# Shaping a minibinder against a DUF427 domain-containing protein

A phenylalanine on a strand of the target, a DUF427 domain-containing protein, lies beneath two helices of a 73-residue minibinder. Whether each mutation strengthens or weakens binding is a computed prediction, as is every structure, and none has been checked by experiment.

Target sequence: MPQRIPPQPGQESVWDYPRPPRLEPVSKRIQIIFNGQTIADTTAGYRVLETSHPPVYYLPPADIQMQYLQATTRGSFCEWKGNALYYHLSVGDKRVENVAWAYPTPTKNFQSIANYLAFYAQPMDACYVNSELVTPQPGEFYGGWITKDIVGPFKGTPGSWGW

Starting binder: QTFREQLDEFERRILRYLKDDQQRDAARRLFQRLRGFRFSDADSREILDFLRQFLQRAARGRGGDRFFFFHPQ

The predicted pose of the binder on its target:
């Protein structure tokens, strides 16, 4: 276990998050901007909390501009949530491949987010949680969203294998 | 065939499929975690069904996209 950063009032430590992960609804406003377009804007999301990871937000398709998203053939396996499918995002002449994912047939404990989409933040113009600009989780594969109320250290930094 | 024996078989198949060292290490850690957890019989069946589905899709090898064991949480 790495040296923890003690959380201050109003902060959460990712090292207090559980494994197996917890799913919880969030009422915070979540926004995603790509190539000048609002891709998502919702207060009806969920977040997944797992040890060492900043939260991953799952957004309802009804609040996403799904016409900009096209399913791909990429997949991944999560031992907690099941098999994910991926989407690319195209707006105008800009395109990012495999930038979002969903679990269409999730495990029992994650049924509330069936078909909800989560997004990598790094390729977006901006992602916001209650108007705060998100910092993407470090590393190539992880999609956690960091805001000032979330403290690490975060899995994905160099030397973080095994976390 | 036991749950452990099935996990060993899935791990061998996945490691033959994966060429990237980071993905191979992620797969090894995943299977180490799965061996370390005590699952109910129902949860074990669910995990094996998802692994089977994953390998079936990966074996079809479509579209140039790759299958990963690093996933965005």
């Amino acid at each position: 276990m790495p040296q923890r950063i003690p959380p201050q009032p109003g902060q959460e430590s990712v090292w207090d998050y559980p494994r197996p992960p917890r799913l919880e609804p969030v009422s915070k406003r979540i926004q995603i901007i790509f190539n000048g377009q609002t891709i998502a804007d919702t207060t009806a999301g969920y977040r997944v909390l797992e040890t060492s990871h900043p939260p991953v937000y799952y957004l309802p398709p009804a609040d996403i501009q799904m016409q900009y998203l096209q399913a791909t053939t990429r997949g991944s396996f999560c031992e907690w949530k099941g098999n994910a499918l991926y989407y690319h995002l195209s707006v105008g002449d800009k395109r990012v491949e495999n930038v979002a994912w969903a679990y269409p047939t999730p495990t029992k404990n994650f049924q509330s987010i069936a078909n909800y989409l989560a997004f990598y933040a790094q390729p977006m113009d901006a992602c916001y949680v209650n108007s705060e600009l998100v910092t993407p989780q470090p590393g190539e594969f992880y999609g956690g969203w960091i805001t000032k109320d979330i403290v690490g250290p975060f899995k994905g930094t160099p030397g973080s294998w095994g976390w | 065939q036991t749950f452990r024996e099935q996990l060993d078989e899935f791990e061998r198949r996945i490691l033959r499929y994966l060429k990237d060292d980071q993905q191979r290490d992620a797969a090894r850690r995943l299977f180490q975690r799965l061996r370390g957890f005590r699952f109910s019989d129902a949860d074990s069946r669910e995990i094996l069904d998802f692994l089977r589905q994953f390998l079936q899709r990966a074996a079809r090898g479509r579209g140039g996209d790759r299958f990963f064991f690093f996933h965005p949480q």

That phenylalanine is the target's Phe77, initially covered by binder Leu30 from helix 2 and Phe50, Leu51 and Phe54 from helix 3. Nearby, binder Arg33 forms a salt bridge with target Glu79, and binder Phe37 and Phe39 rest against target Trp80. Each trial mutates the parent sequence, the best binder so far, and is compared with it.

## Arg29Tyr

What does an aromatic ring do in place of this helix 2 arginine? Arg29Tyr is expected to leave affinity about the same. Both side chains lie against target Trp161, and tyrosine's extra contact with target Gly162 brings no evident benefit.

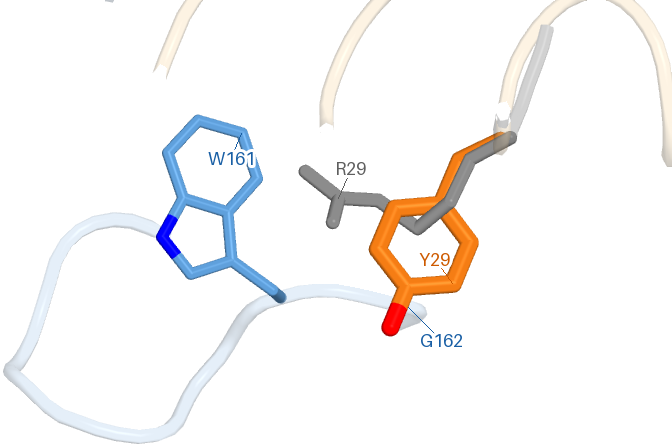
Arg29Tyr is shown with the old side chain in gray, the new one in orange, and target Trp161 and Gly162 in blue. Only one of the repeated predictions is pictured each time, with dashes for its possible hydrogen bonds; the discussion ignores those that don't recur across predictions.

## Leu30Tyr

Does the same ring suit the next position? Leu30Tyr is expected to reduce affinity. Leucine sits against target Phe77 and Glu79, while the mutant cannot be placed reliably on the target. Tyrosine may be too bulky for that space.

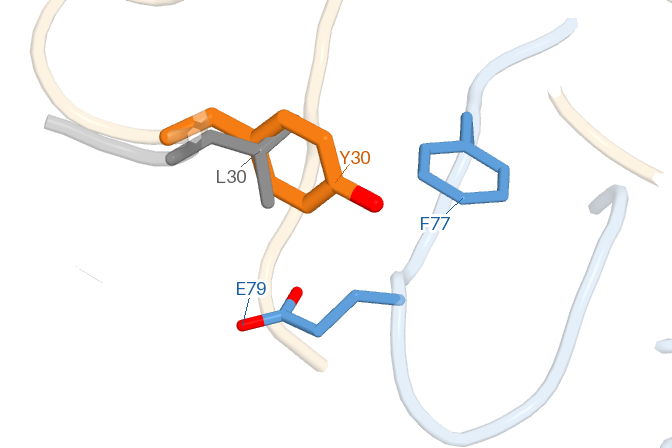
Leu30Tyr is shown beside target Phe77 and Glu79.

## Phe69Ile

How does the binder's tail respond to Phe69Ile? Little change in affinity is predicted. Phenylalanine only grazes target Phe77, and isoleucine forms a backbone hydrogen bond with it, so the ring seems dispensable.

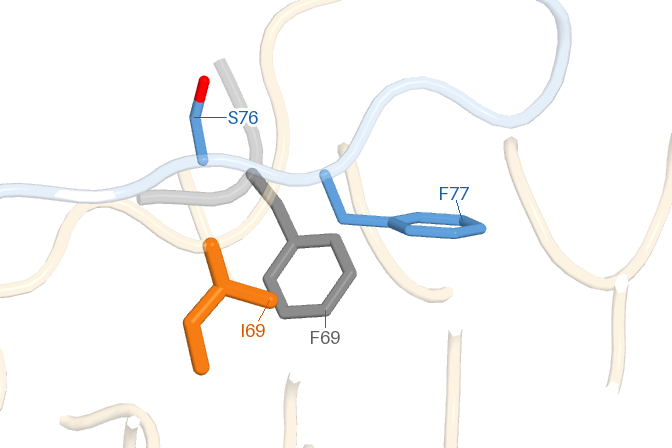
Phe69Ile is shown near target Ser76 and Phe77.

## Leu51Val + Phe68Tyr

What follows from shortening a helix 3 leucine while adding a hydroxyl in the tail? The pair is expected to reduce affinity. In the parent, Leu51 touches target Phe77 and Phe68 touches target Arg74, but the mutant's binding position is uncertain. Valine has less reach and favors helices less, though either mutation could be responsible.

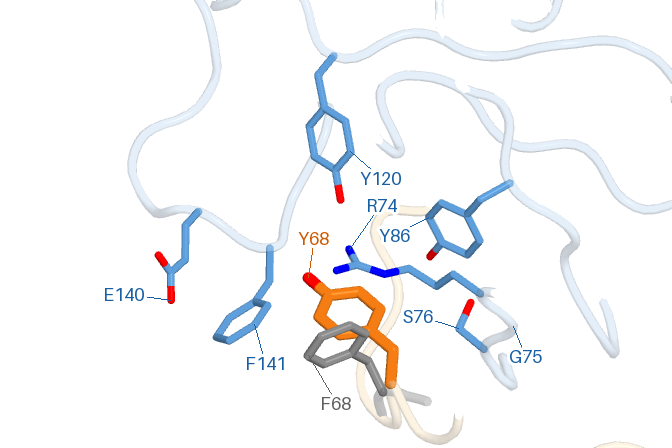
Phe68Tyr is shown among target residues including Arg74, Gly75, Ser76 and Phe141.

## Phe37Ile + Phe50Ile

What if two rings become isoleucines? Predicted affinity stays roughly level. Ile37, in a loop, keeps target Trp80 but loses Pro20. Ile50, in helix 3, keeps target Phe77, Gly82 and a backbone hydrogen bond to Asn83, but loses Thr105 and Thr107. New contacts, including a salt bridge from binder Glu46 to target Lys108, may compensate.

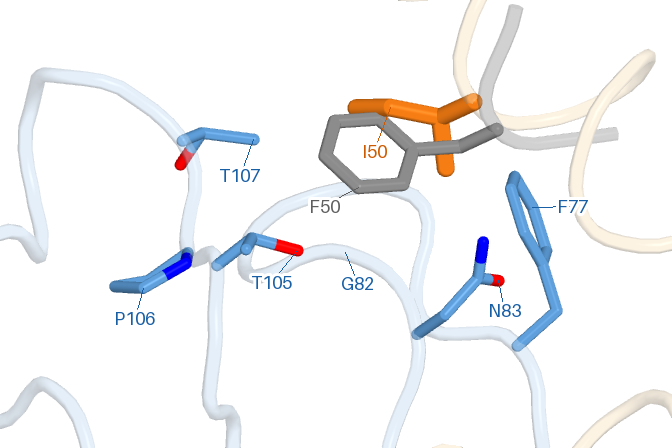
Phe50Ile is shown with target Phe77, Gly82, Asn83 and Thr105 to Thr107.

## Phe37Leu + Phe69Tyr

How do two conservative loop mutations fare together? They are expected to reduce affinity sharply. The parent's Phe37 meets target Pro20 and Trp80, and its Phe69 skims target Phe77, while the mutant has no dependable placement. Both positions accepted isoleucine, and the contacts neither explain this loss nor identify a culprit.

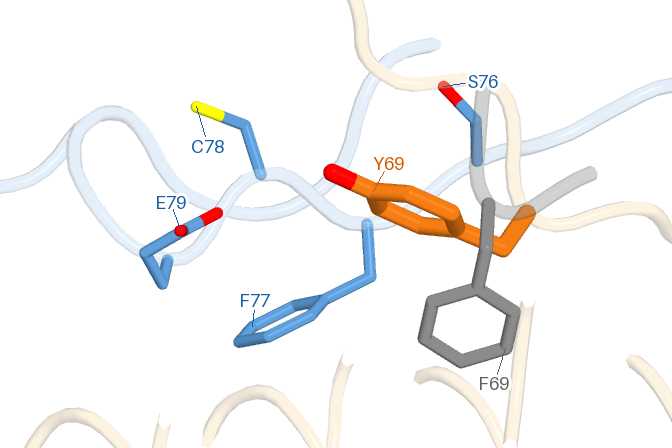
Phe69Tyr is shown beside target Ser76 to Glu79.

## Phe70Leu

What happens when this tail ring becomes a leucine? Phe70Leu is expected to make little difference to affinity. Phenylalanine only brushes target Ser76 and leucine finds no lasting partner, so neither seems to contribute much.

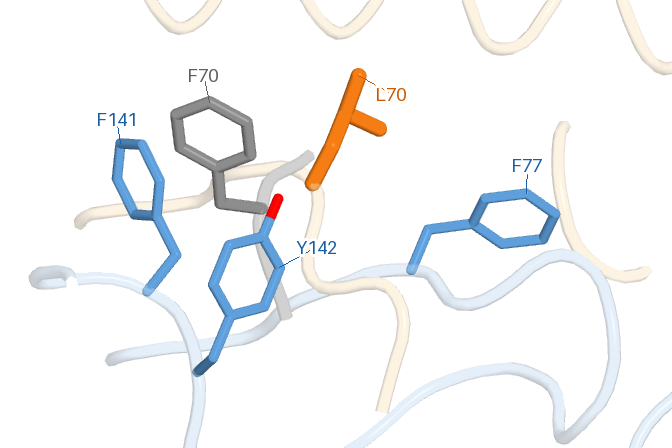
Phe70Leu is shown near target Phe77, Phe141 and Tyr142.

## Phe70Glu

And what about an acid at the same position? Phe70Glu is expected to enhance affinity, and it enters the parent sequence. Glutamate lies against target Phe141, while binder Arg66 and Phe68 gain backbone hydrogen bonds with target Gly75 and Phe77, respectively. Since leucine gave no gain, removing the ring is probably not enough. A polar side chain may help the tail settle along the target's strand.

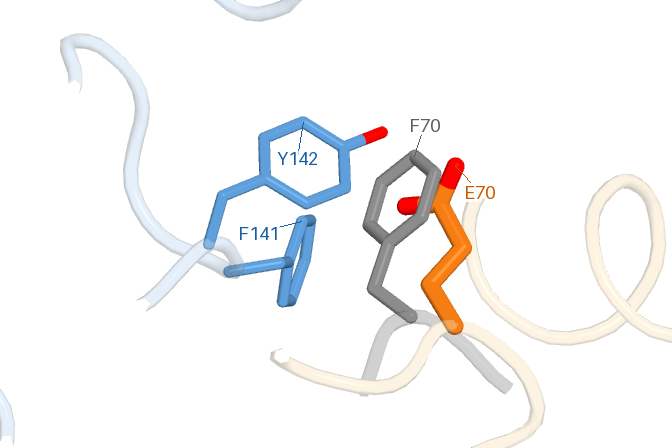
Phe70Glu is shown with target Phe141 and Tyr142.

## Leu34Lys

How does a positive charge fare here in helix 2? Leu34Lys is expected to reduce affinity greatly. Leucine touches target Glu79 only lightly in the current parent, and although lysine might pair with that acid, no trustworthy complex emerges. The contacts do not explain this, but leucine may support the binder's own hydrophobic core.

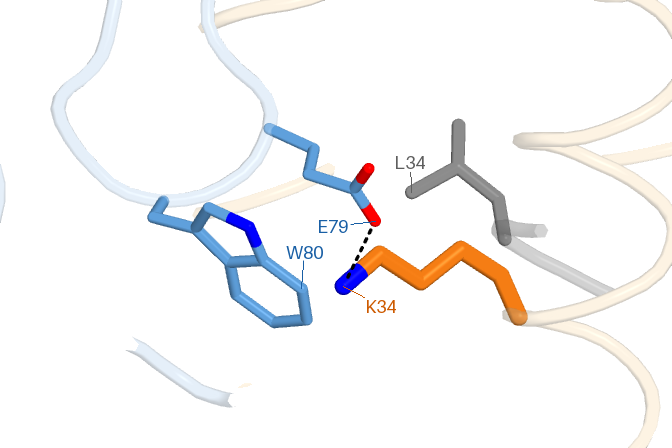
Leu34Lys is shown near target Glu79 and Trp80.

## Phe50Ala

What comes of trimming this helix 3 ring to a methyl group? Phe50Ala is expected to enhance affinity substantially and joins Phe70Glu in the parent sequence. Alanine gives up packing against target Phe77, Gly82, Asn83, Thr105 and Thr107 but retains the backbone hydrogen bond to Asn83. Binder Ile47 now reaches target Phe77 and Glu79, and binder His71 reaches Phe77 too. Alanine, which also favors helices, may allow a closer fit than phenylalanine or the still bulky isoleucine tried earlier in a pair.

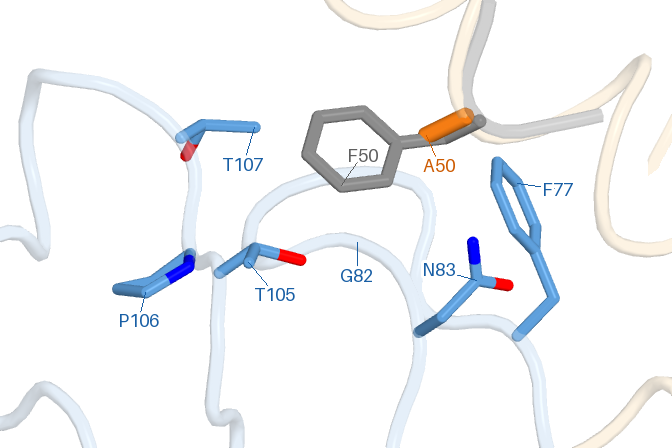
Phe50Ala is shown with target Phe77, Gly82, Asn83 and Thr105 to Thr107.

## Arg66Asp

Does reversing this tail charge matter? Arg66Asp leaves predicted affinity essentially unchanged. Aspartate adds packing and a hydrogen bond with target Thr73. Both residues bond backbone to backbone with target Gly75, which may matter more than the side chain.

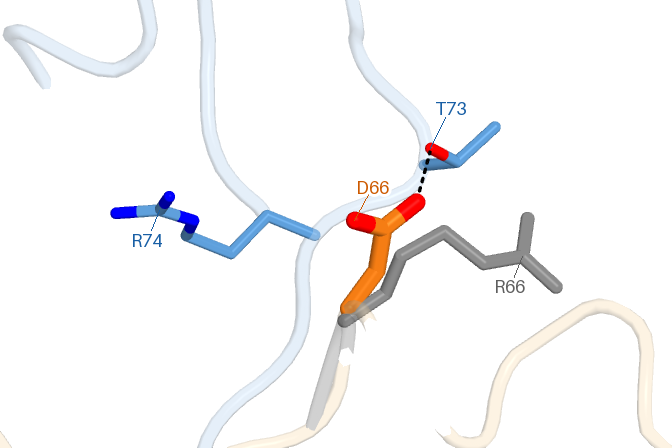
Arg66Asp is shown beside target Thr73 and Arg74.

## Phe54Leu + Pro72Ile

What if a helix 3 phenylalanine and the tail's proline both change? A large reduction in affinity is expected. The parent's Phe54 covers target Ser76 and Phe77. Its Pro72 nestles among target Trp101, Tyr120 and Tyr142, with a backbone hydrogen bond to Gly143. The mutant's placement is unreliable. Proline's compact ring plausibly suits that aromatic pocket, but the two mutations cannot be judged separately.

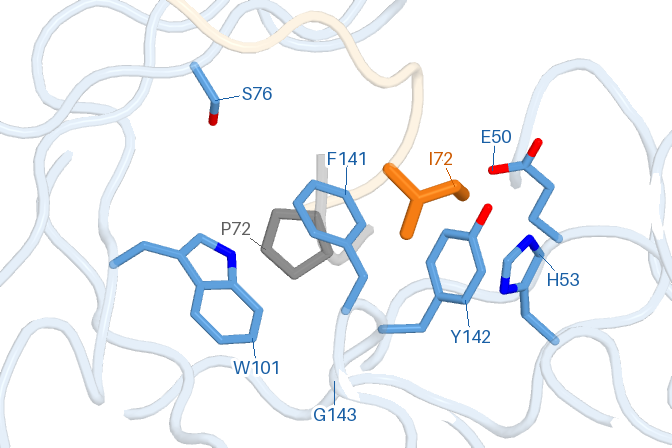
Pro72Ile, laid onto the earlier design's pose, is shown among target residues including Trp101, Phe141, Tyr142 and Gly143.

## Glu46Thr

How does a shorter, neutral residue do here in helix 3? Glu46Thr is expected to reduce affinity. Glutamate lies against target Thr107 and Lys108 and hydrogen-bonds to the Lys108 backbone, whereas threonine keeps only Thr107. Binder Asp43 takes over the bond, apparently without making up for the lost reach and charge.

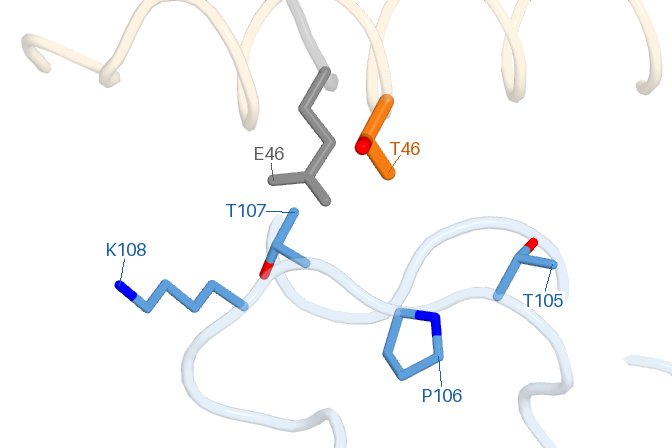
Glu46Thr is shown beside target Thr105 to Lys108.

## His71Ser + Gln73Gly

What do two smaller residues do at the end of the tail? Together they are expected to enhance affinity, and both enter the parent sequence. Ser71 keeps histidine's contact with target Cys78, loses Phe77, and trades a hydrogen bond with Glu79 for one with Tyr103. Gly73 sheds glutamine's contacts with target His53 and Val56 but keeps the backbone bonds to Tyr58 and Lys81.

Meanwhile, binder Phe68 gains target Ser76 and Phe141, and binder Glu70 hydrogen-bonds to target Tyr142. The slimmer tail may seat more fully, though neither mutation can be credited alone.

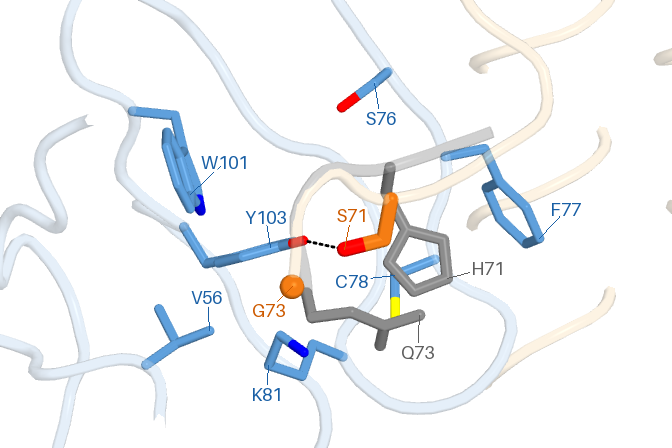
His71Ser + Gln73Gly is shown among target residues including Val56, Cys78, Lys81 and Tyr103.

## Leu51Asp

What does an acid do in place of this helix 3 leucine? Leu51Asp is expected to reduce affinity markedly. Leucine lies against target Phe77, and with aspartate the binder has no clear position on the target. Burying a charge against a nonpolar ring is probably costly, and aspartate, like the valine tried earlier, is shorter and less suited to a helix.

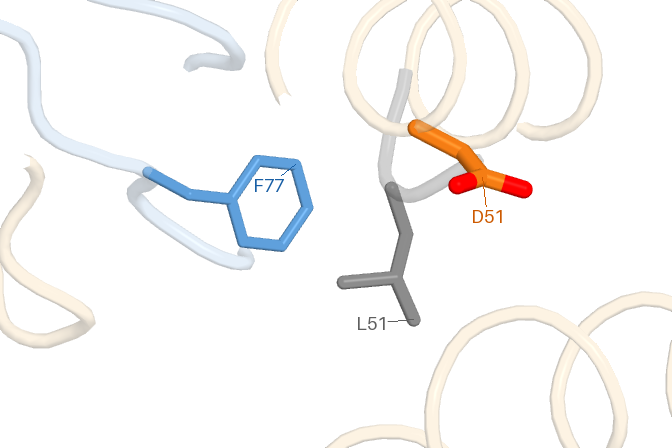
Leu51Asp is shown beside target Phe77.

## Arg29Glu + Phe68Tyr

How does a charge reversal in helix 2 combine with the tail tyrosine? The combination is expected to reduce affinity. Glu29 keeps target Trp161 and adds a salt bridge with Lys155 and a hydrogen bond to the Gly162 backbone. Tyr68 preserves phenylalanine's packing against target Arg74, Ser76 and Phe141 and its backbone bonds. These contacts do not account for the loss. Both trials containing Phe68Tyr fared worse, but it was never tried alone.

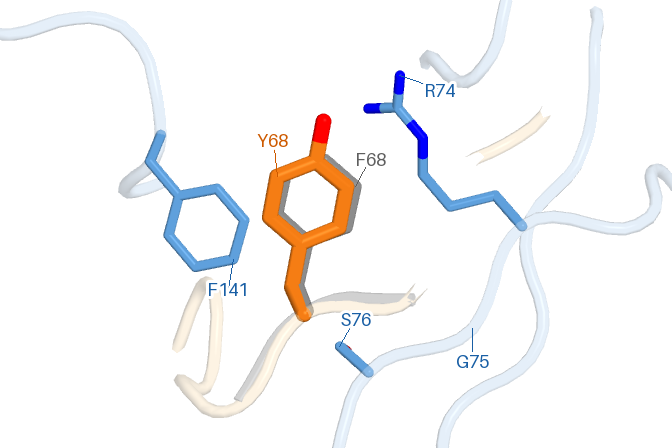
Phe68Tyr is shown with target Arg74, Gly75, Ser76 and Phe141.

## Ala26Gly

What does removing a methyl group from helix 2 do? Ala26Gly is expected to have little effect on affinity. Neither residue stays in contact with the target, and any cost to the helix does not show.

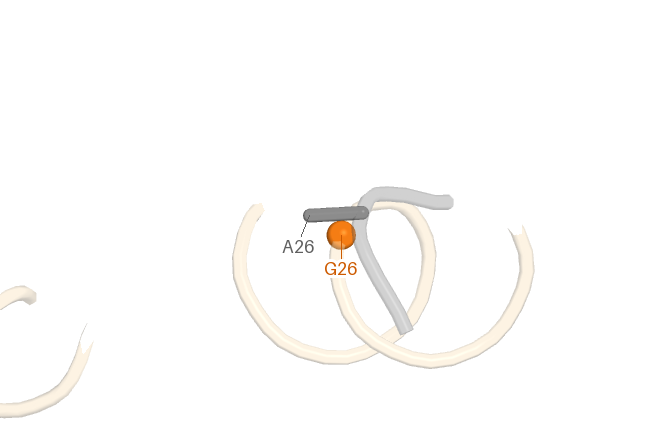
Ala26Gly is shown with no target residue close enough to draw.

## What this target wants from a binder

The best design carries Phe50Ala + Phe70Glu + His71Ser + Gln73Gly. Its interface is modelled with confidence, and its predicted affinity is far above that of the starting binder.

Final binder: QTFREQLDEFERRILRYLKDDQQRDAARRLFQRLRGFRFSDADSREILDALRQFLQRAARGRGGDRFFFESPG

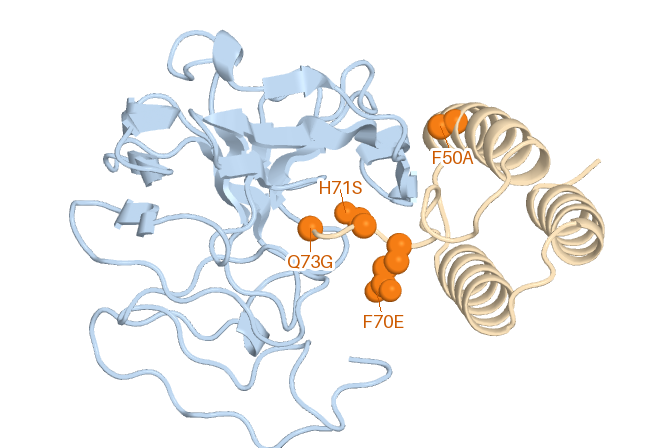
The final complex shows the target in pale blue and the binder in pale orange, with side chains that differ from the start as orange spheres.

The predictions favor nonpolar binder side chains around target Phe77, supplied by Leu30, Ile47, Leu51 and Phe54, with a small alanine at position 50. They also favor keeping binder Leu34 and the long, acidic Glu46, which reaches target Lys108. The binder's salt bridge from Arg33 to target Glu79 and its rings against target Trp80 persist in the final model.

The favored tail pairs its backbone with the target's through binder positions 66, 68 and 72, with Phe68 against target Phe141 and Pro72 against target Trp101. Position 70 does best as glutamate, which ends up hydrogen-bonded to target Tyr142 and salt-bridged to Lys155. Small residues at binder positions 71 and 73 are favored as a pair.

The predictions argue against tyrosine at binder position 30, lysine at 34, threonine at 46 and aspartate at 51. Tyrosine at 68 and replacements for Phe54 or Pro72 deserve caution, although that evidence comes only from paired mutations.